Designing a nanobody against a Hydrogenophaga DUF4189 protein

The target is a DUF4189 domain-containing protein from Hydrogenophaga.

Target sequence: MLNSLKNWLLVVSSGLLLTACGGGSDDPTPHGAIALNATQPAALIVTNFISQETANAAAVTRCGGEGCVVVFEFSGKGSCGALATGGGSALVWGVSGGATQAEAEAGALAQCQAKGGRNCSIPSAIPGKCM

Starting nanobody, numbered sequentially along its chain: QVKLEESGGGSVQAGGSLRLSCAASGHTSSVRVAGWFRQVPGKEREGVARIFTSSGSTWYADSVRDRFTISQDNAKNTVYLQMNSLKLEDTAIYYCTLLAKPPGGGGRFDYVWGQGTQVTVSS

Modelled complex:
Amino acid sequence: MLNSLKNWLLVVSSGLLLTACGGGSDDPTPHGAIALNATQPAALIVTNFISQETANAAAVTRCGGEGCVVVFEFSGKGSCGALATGGGSALVWGVSGGATQAEAEAGALAQCQAKGGRNCSIPSAIPGKCM
Amino acid sequence: QVKLEESGGGSVQAGGSLRLSCAASGHTSSVRVAGWFRQVPGKEREGVARIFTSSGSTWYADSVRDRFTISQDNAKNTVYLQMNSLKLEDTAIYYCTLLAKPPGGGGRFDYVWGQGTQVTVSS
Repeated sequence: MLNSLKNWLLVVSSGLLLTACGGGSDDPTPHGAIALNATQPAALIVTNFISQETANAAAVTRCGGEGCVVVFEFSGKGSCGALATGGGSALVWGVSGGATQAEAEAGALAQCQAKGGRNCSIPSAIPGKCM
Repeated sequence: QVKLEESGGGSVQAGGSLRLSCAASGHTSSVRVAGWFRQVPGKEREGVARIFTSSGSTWYADSVRDRFTISQDNAKNTVYLQMNSLKLEDTAIYYCTLLAKPPGGGGRFDYVWGQGTQVTVSS
């Protein structure tokens, strides 16, 4: 009886953690966000949050220091987001969605270039992400 | 479109104070961040202060921390920069900026810029 209760509690804890992160066929629409710091070299992409508000909050928090802002929101199963950065007198960035990582990255590069970014690239530490 | 109107710039002696205002009009519901950048002619623009409109959280450049205060009045769609203990090196064109999602932007946020207001600090 005690061993059965302990096993039940462990299963419930594991199940709650898995369902809190999303997943499965009936899960809500996944959300992602891209945050960057306008004054320091910090950026990241987050995915698979249950709401846009929680994706945005996580993106800012994990971006770290003061000055982090969300610059792209994306949602839906199979959606991708990407960030390109370029140099110049100030930080220039491009962001894009897409149905594949390659599509999102190409769109992000194109936007960075269209905004006047020099040497626009996908940061190697921050590849495009899909849900 | 979002439109910005800056005011409150001018000339002041070192140690003095100025208050900049930035009034936003148009489609302001997507604004996530408001702030100021400044530019000395011939130099790069630099960020001065930002406020996250929903939380009220703020950020300041190290060069202005404890001297400048950013605030907002959401009922008026207006952001203020109180500049105290002004120094000669604070002389610049100050630009109000909003980070907002333009109509049809597809999840993208970008800066909307004001025309700039001159701040001149003299000895």

All structures and binding effects described here are predicted by computation, and none has been measured.

Mutant 1. Problem: The binder's Trp59, in CDR2, rests against target Thr39. Is predicted binding preserved, improved or reduced following Trp59→Phe? Solution: Preserved. The smaller ring meets target Glu66 instead, apparently an even trade. The starting nanobody remains the working design.

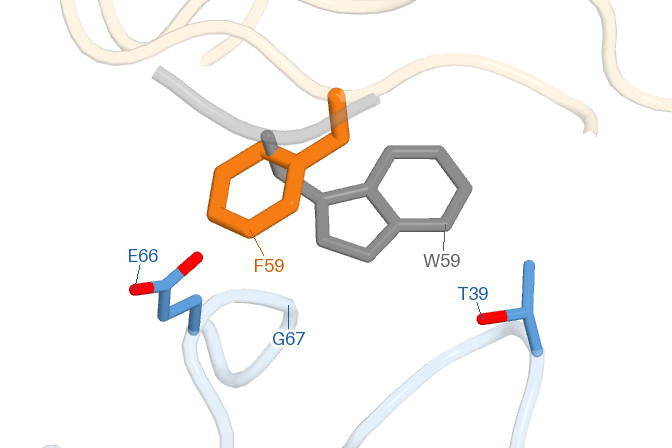
Trp59→Phe, with the old side chain gray, the new one orange, and target Thr39, Glu66 and Gly67 blue. Here and below, any dashes link polar atoms that lie close in one sampled model; the text goes by what most predictions agree on, which may be fewer bonds.

Mutant 2. Problem: Pro102, in CDR3, has no stable contact with the target. Does Pro102→Val leave the target bound more firmly than the working design does? Solution: Yes, more firmly in the prediction, and Val102 is kept. Valine makes no stable contact either, while binder Lys101 loses its salt bridge to target Glu73 and binder Arg108 its hydrogen bond to target Val95. The contacts do not explain the gain.

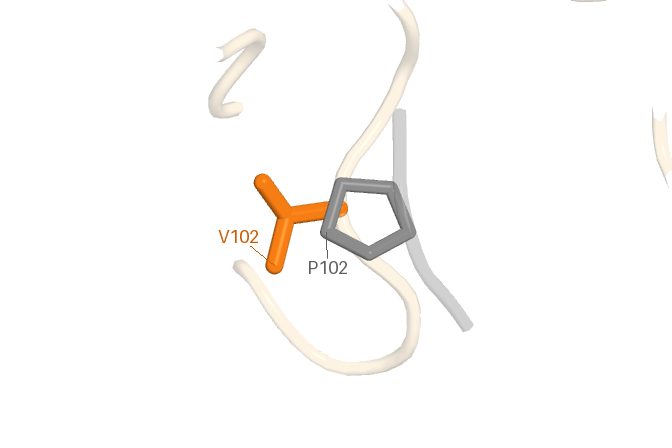
Pro102→Val, with no target residue near enough to draw.

Mutant 3. Problem: Trp59→Phe returns alongside Gly106→Leu and Gly107→Glu in CDR3. Trp59 touches target Thr39, Gly106 grazes target Phe72 and Glu73, and Gly107 pairs backbone to backbone with that glutamate. Is it correct to say that this mutant outperforms the working design? Solution: Correct; it is predicted to bind better, and all three replacements carry forward. The binder shifts, Leu106 reaches target Gln52 and Glu53, and both new CDR3 residues hydrogen-bond through their backbones to target Glu73. Phe59 has no lasting partner. Leucine's added surface may help, though its share cannot be separated.

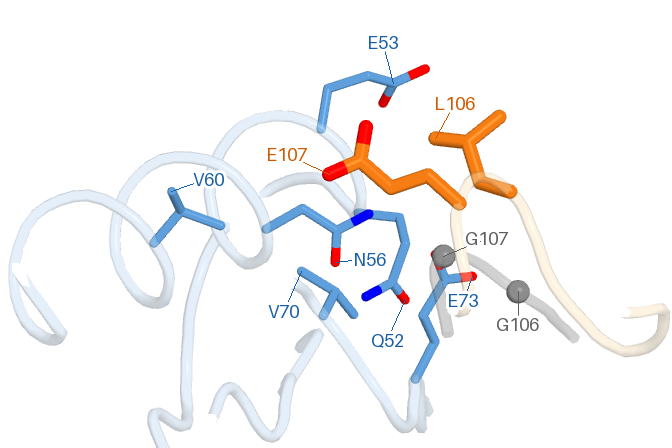
Gly106→Leu and Gly107→Glu near target Gln52, Glu53 and Glu73.

Mutant 4. Problem: In CDR2, Arg50 lies against target Thr39. In CDR3, Arg108 contacts target Val71 and Phe72, while Tyr111 nestles among target Ala38, Leu91 and Trp93. In what direction, if any, would Arg50→Pro, Arg108→Lys and Tyr111→Glu move binding? Solution: Sharply downward, by prediction. No reliable bound arrangement emerges. Proline may distort the binder's strand, and glutamate may be ill suited to a hydrophobic patch.

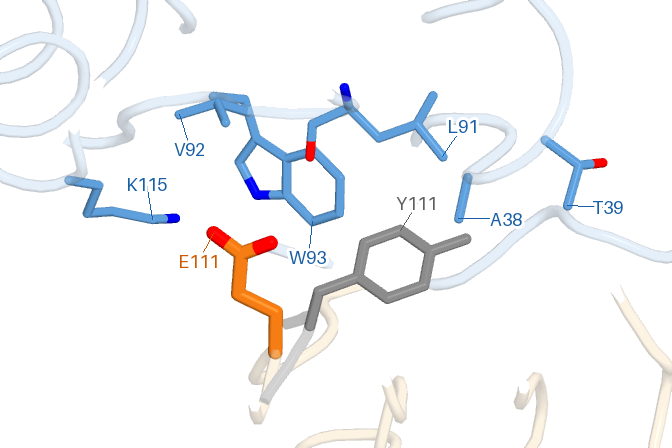
Tyr111→Glu with target Ala38, Leu91 and Trp93.

Mutant 5. Problem: Phe52, in CDR2, covers target Thr39, Glu66 and Gly67. In CDR3, Leu106 meets target Gln52, Glu53 and Glu73, and Asp110 touches target Trp93 and forms a salt bridge with target Lys115. Does combining Phe52→Val, Leu106→Phe and Asp110→Thr weaken binding? Solution: Yes, predicted binding falls greatly. The mutant cannot be placed with confidence, so its contacts are unknown. Losing the charge that faces target Lys115 is one plausible cause.

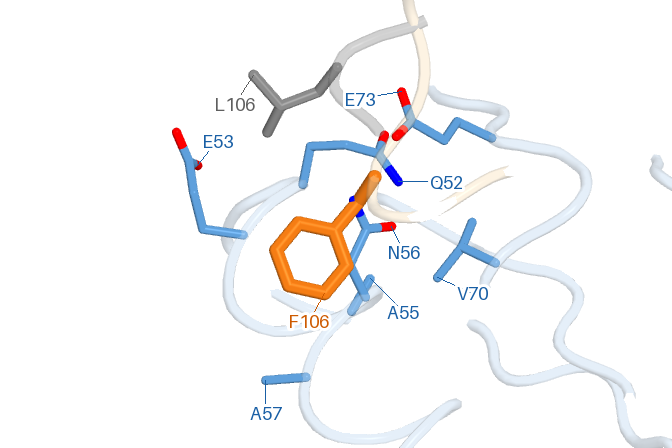
Leu106→Phe with target Gln52, Glu53 and Glu73.

Mutant 6. Problem: The binder's Phe52 and Leu106 have the contacts just described, and its Glu107 backbone bonds to target Glu73. Do Phe52→Thr, Leu106→Tyr and Glu107→Gln help or hurt? Solution: They hurt modelled binding badly. In a shifted pose, Tyr106 finds target Phe72 and Gly97 and Gln107 holds target Glu73, but Thr52 has no steady partner. The new CDR3 contacts may not make up for those lost in CDR2.

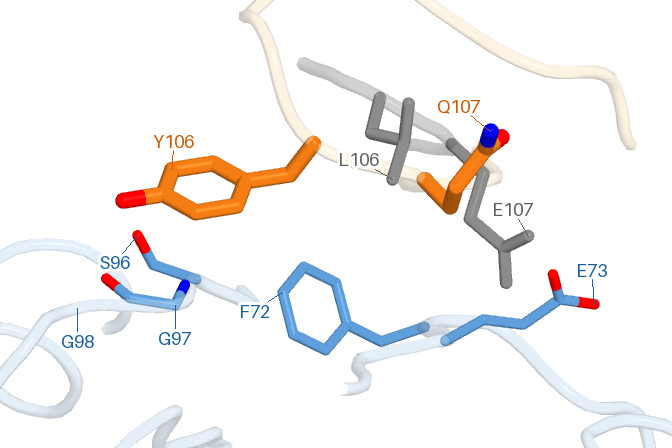
Leu106→Tyr and Glu107→Gln near target Phe72, Glu73 and Gly97.

Mutant 7. Problem: Val33, in CDR1, touches target Thr39. Binder Phe52 still covers target Thr39, Glu66 and Gly67, and binder Glu107 bonds to target Glu73. Is binding preserved, improved or reduced following Val33→Leu, Phe52→Ile and Glu107→Gly? Solution: Improved, as computed, and this becomes the working design. The binder resettles with Leu33 and Ile52 both against target Val69, and Ile52 also on target Gly67. The restored Gly107 pairs with the backbone of target Glu73, and binder Phe59 gains target Thr39 and Glu66. Gathering aliphatic side chains around a valine plausibly shields it from water, although no replacement is tested alone.

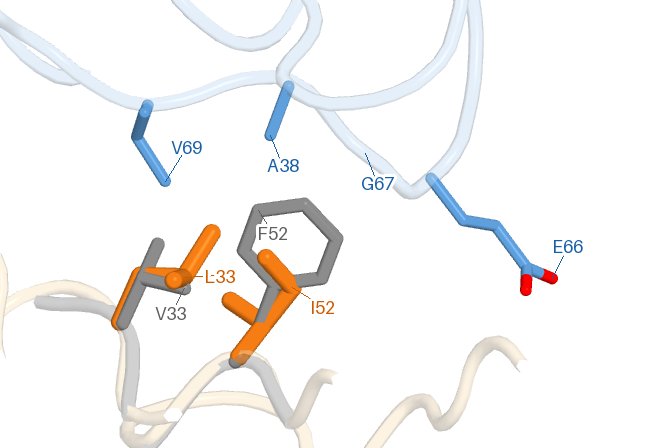
Phe52→Ile and Val33→Leu near target Gly67 and Val69.

Mutant 8. Problem: The binder's Arg108 now stretches across target Phe72, Val95 and Gln111. Would you expect Arg108→Pro to leave the target bound more firmly? Solution: No, far less firmly in the prediction. Of those partners, proline keeps only Phe72. It probably lacks the reach, and its ring may also strain a stretch of CDR3 that pairs with the target's backbone.

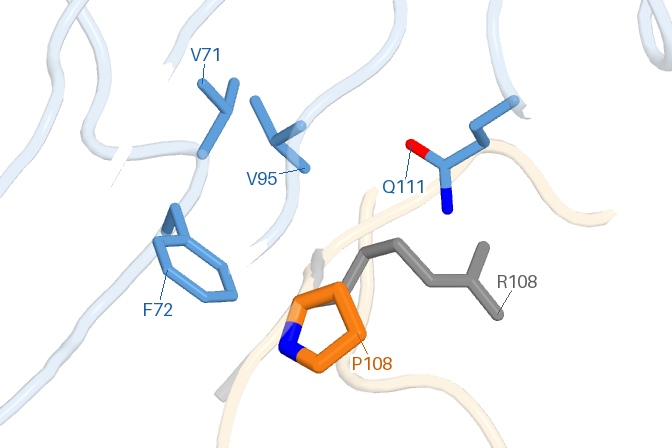
Arg108→Pro beside target Phe72, Val95 and Gln111.

Mutant 9. Problem: Phe109, in CDR3, lies over target Val70, Val71 and Glu73, sharing a backbone hydrogen bond with Val71. Binder Arg50 touches target Thr39, and binder Tyr111 now only skims target Ala38 and Trp93. Is it correct that Arg50→Leu, Phe109→Ser and Tyr111→Arg together outperform the working design? Solution: Incorrect; the mutant is predicted to underperform by a wide margin. It has no dependable pose. Stripping the phenyl ring from the target's strand is a likely contributor, but the other replacements may matter too.

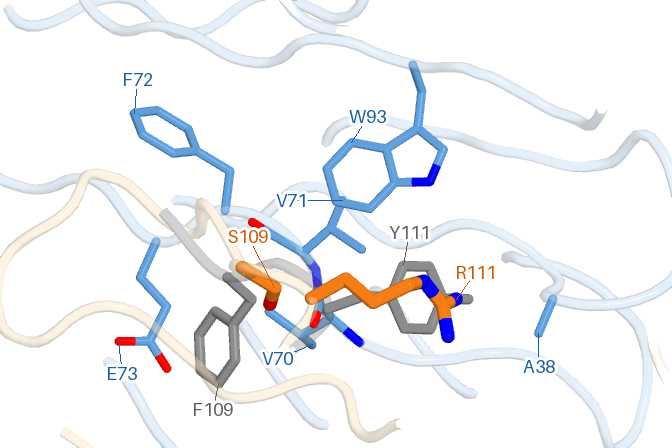
Phe109→Ser and Tyr111→Arg with target Ala38, Val71 and Trp93.

Mutant 10. Problem: Ser57, in CDR2, just brushes target Glu66. In what direction, if any, would Ser57→Asn move binding? Solution: Predicted binding stays put, and the working design keeps serine. The longer asparagine does settle against target Glu66, which suggests that extra contact here is worth little.

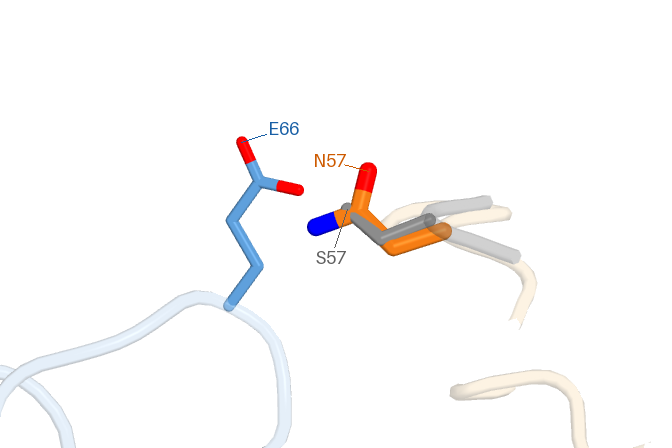
Ser57→Asn beside target Glu66.

Mutant 11. Problem: Leu99, in CDR3, spans target Val69 and Trp93, while binder Arg50 and Gly107 meet target Thr39 and Glu73 respectively. Do Arg50→Asn, Leu99→Val and Gly107→Met weaken binding? Solution: Yes, the computed loss is large. Met107 keeps the backbone bond, but Asn50 hardly reaches target Thr39, Val99 lets go of target Val69, and the salt bridge from binder Lys101 to target Glu73, present again in the working design, disappears. The two shortened side chains may leave the interface loosely filled.

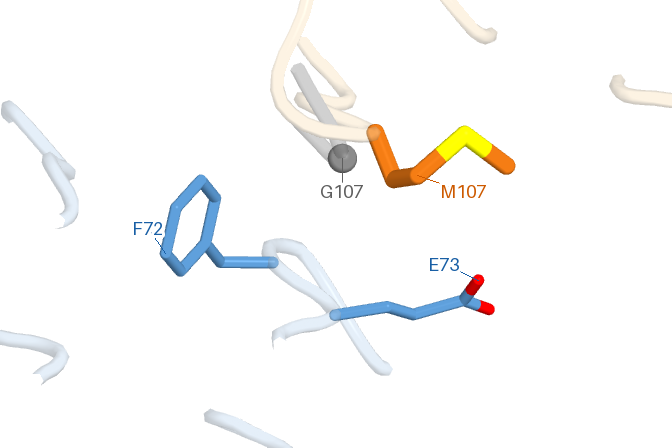
Gly107→Met beside target Phe72 and Glu73.

Mutant 12. Problem: Binder Ile52 sits on target Gly67 and Val69, while binder Gly107 and Phe109 hold the target's strand between Val70 and Glu73. Do Ile52→His, Gly107→Gln and Phe109→Val help or hurt? Solution: They hurt predicted binding severely. The binder moves, His52 meets target Glu66, Val109 meets target Val69, and Gln107 scarcely touches target Glu73. Both backbone bonds are gone, which probably accounts for part of the drop.

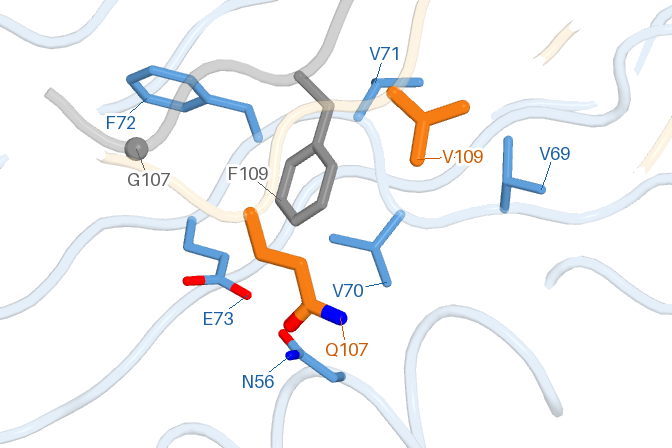
Phe109→Val and Gly107→Gln near target Val69, Val71 and Glu73.

Mutant 13. Problem: In CDR2, Arg50 touches target Thr39, Ile52 touches target Gly67 and Val69, and Phe59 covers target Thr39, Glu66 and Gly67. Is binding preserved, improved or reduced following Arg50→Gly, Ile52→Phe and Phe59→Tyr? Solution: Reduced, according to the prediction. Tyr59 adds target Ala38, but Phe52 retains only target Val69, Gly50 makes no stable contact, and binder Leu99 leaves target Trp93. Phe52 also occurs in earlier working designs, so the missing arginine may matter more.

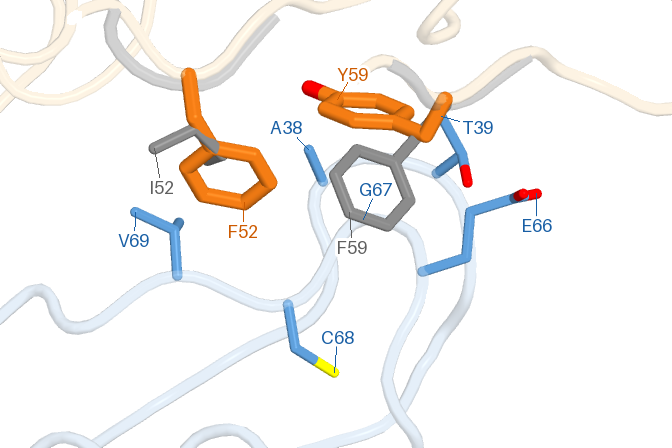
Phe59→Tyr and Ile52→Phe near target Ala38, Thr39, Glu66 and Val69.

Mutant 14. Problem: Ser55, in CDR2, has no regular partner, binder Arg108 spans target Phe72, Val95 and Gln111, and binder Asp110 pairs with target Lys115. Would Ser55→Asp, Arg108→Val and Asp110→Glu leave the target bound more firmly? Solution: No, much less firmly, as modelled. Asp55 stays free, Val108 loses only target Gln111, and Glu110 keeps the salt bridge while hydrogen-bonding to that glutamine. These modest contact changes do not explain so large a fall.

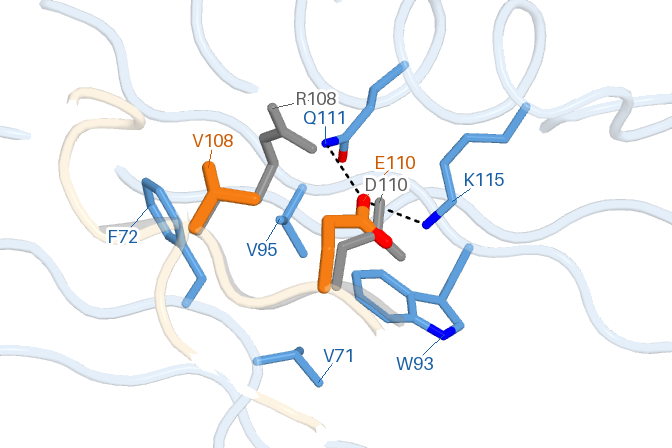
Arg108→Val and Asp110→Glu near target Phe72, Val95, Gln111 and Lys115.

Mutant 15. Problem: Binder Asp110 forms a salt bridge with Lys115 on a target helix. Is it correct to say that the Asp110→Met mutant outperforms the working design? Solution: Incorrect; its expected binding is far poorer. Methionine merely grazes target Gln111, the pose shifts, and binder Leu33 loses target Val69. The charge pair seems to help hold the binder in position, although mutant 14 shows that keeping it is no guarantee.

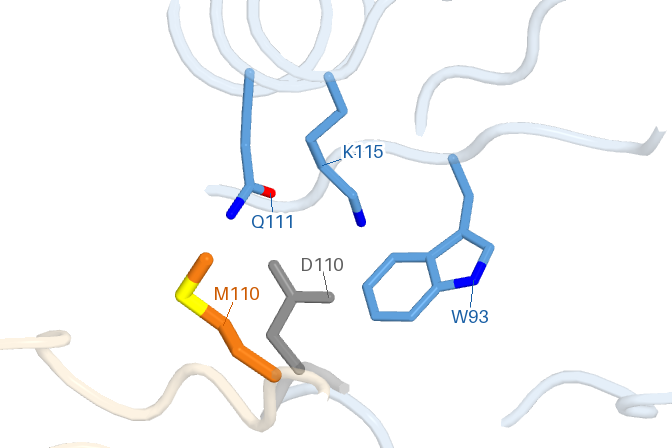
Asp110→Met with target Trp93, Gln111 and Lys115.

Mutant 16. Problem: Binder Phe59 covers target Thr39, Glu66 and Gly67, binder Leu99 spans target Val69 and Trp93, and binder Gly107 bonds to target Glu73. In what direction, if any, would Phe59→Tyr, Leu99→Phe and Gly107→Tyr move binding? Solution: Steeply downward in the prediction, with no trustworthy complex to inspect. All three replacements add bulk, so crowding is a reasonable guess.

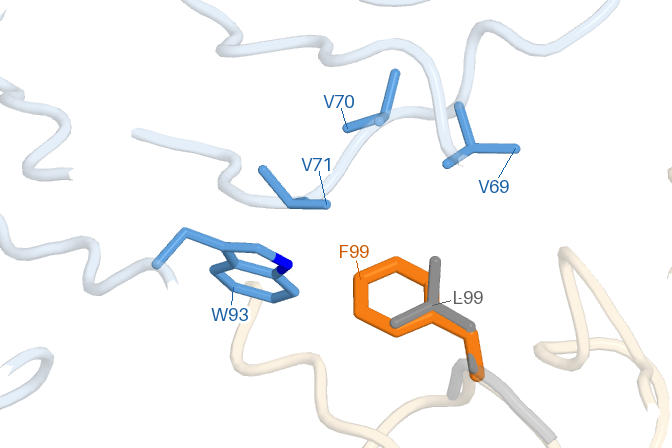
Leu99→Phe with target Val69, Val71 and Trp93.

The best design overall is mutant 7, which carries Val33→Leu, Phe52→Ile, Trp59→Phe, Pro102→Val and Gly106→Leu. It is predicted to bind far better than the starting nanobody, through a confidently modelled interface.

Final sequence: QVKLEESGGGSVQAGGSLRLSCAASGHTSSVRLAGWFRQVPGKEREGVARIITSSGSTFYADSVRDRFTISQDNAKNTVYLQMNSLKLEDTAIYYCTLLAKVPGGLGRFDYVWGQGTQVTVSS

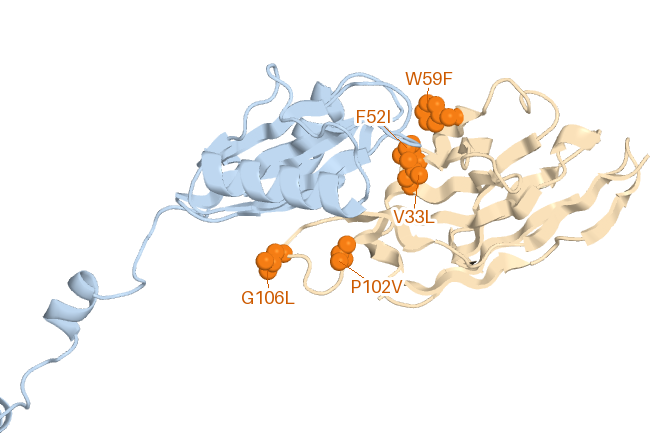
The final complex, with the target pale blue, the binder pale orange and the side chains that differ from the start as orange spheres.

Against this target, the predictions favor a CDR3 that pairs with an exposed strand, the backbones of binder Gly107 and Phe109 bonding to target Glu73 and Val71. Around that pairing they favor an aromatic ring at binder position 109, a long arginine at 108 across target Phe72, Val95 and Gln111, and an aspartate at 110 facing target Lys115. Single replacements support the last two choices, as well as valine over proline at 102.

With less certainty, because the evidence comes from combined replacements, they favor medium-sized aliphatic side chains at binder positions 33, 52 and 99 around target Val69, with binder Arg50 and Phe59 against target Thr39. They argue most directly against proline at binder position 108 and uncharged methionine at 110, and more tentatively against replacing the binder's Arg50, shrinking its Phe109 or resizing its Leu99.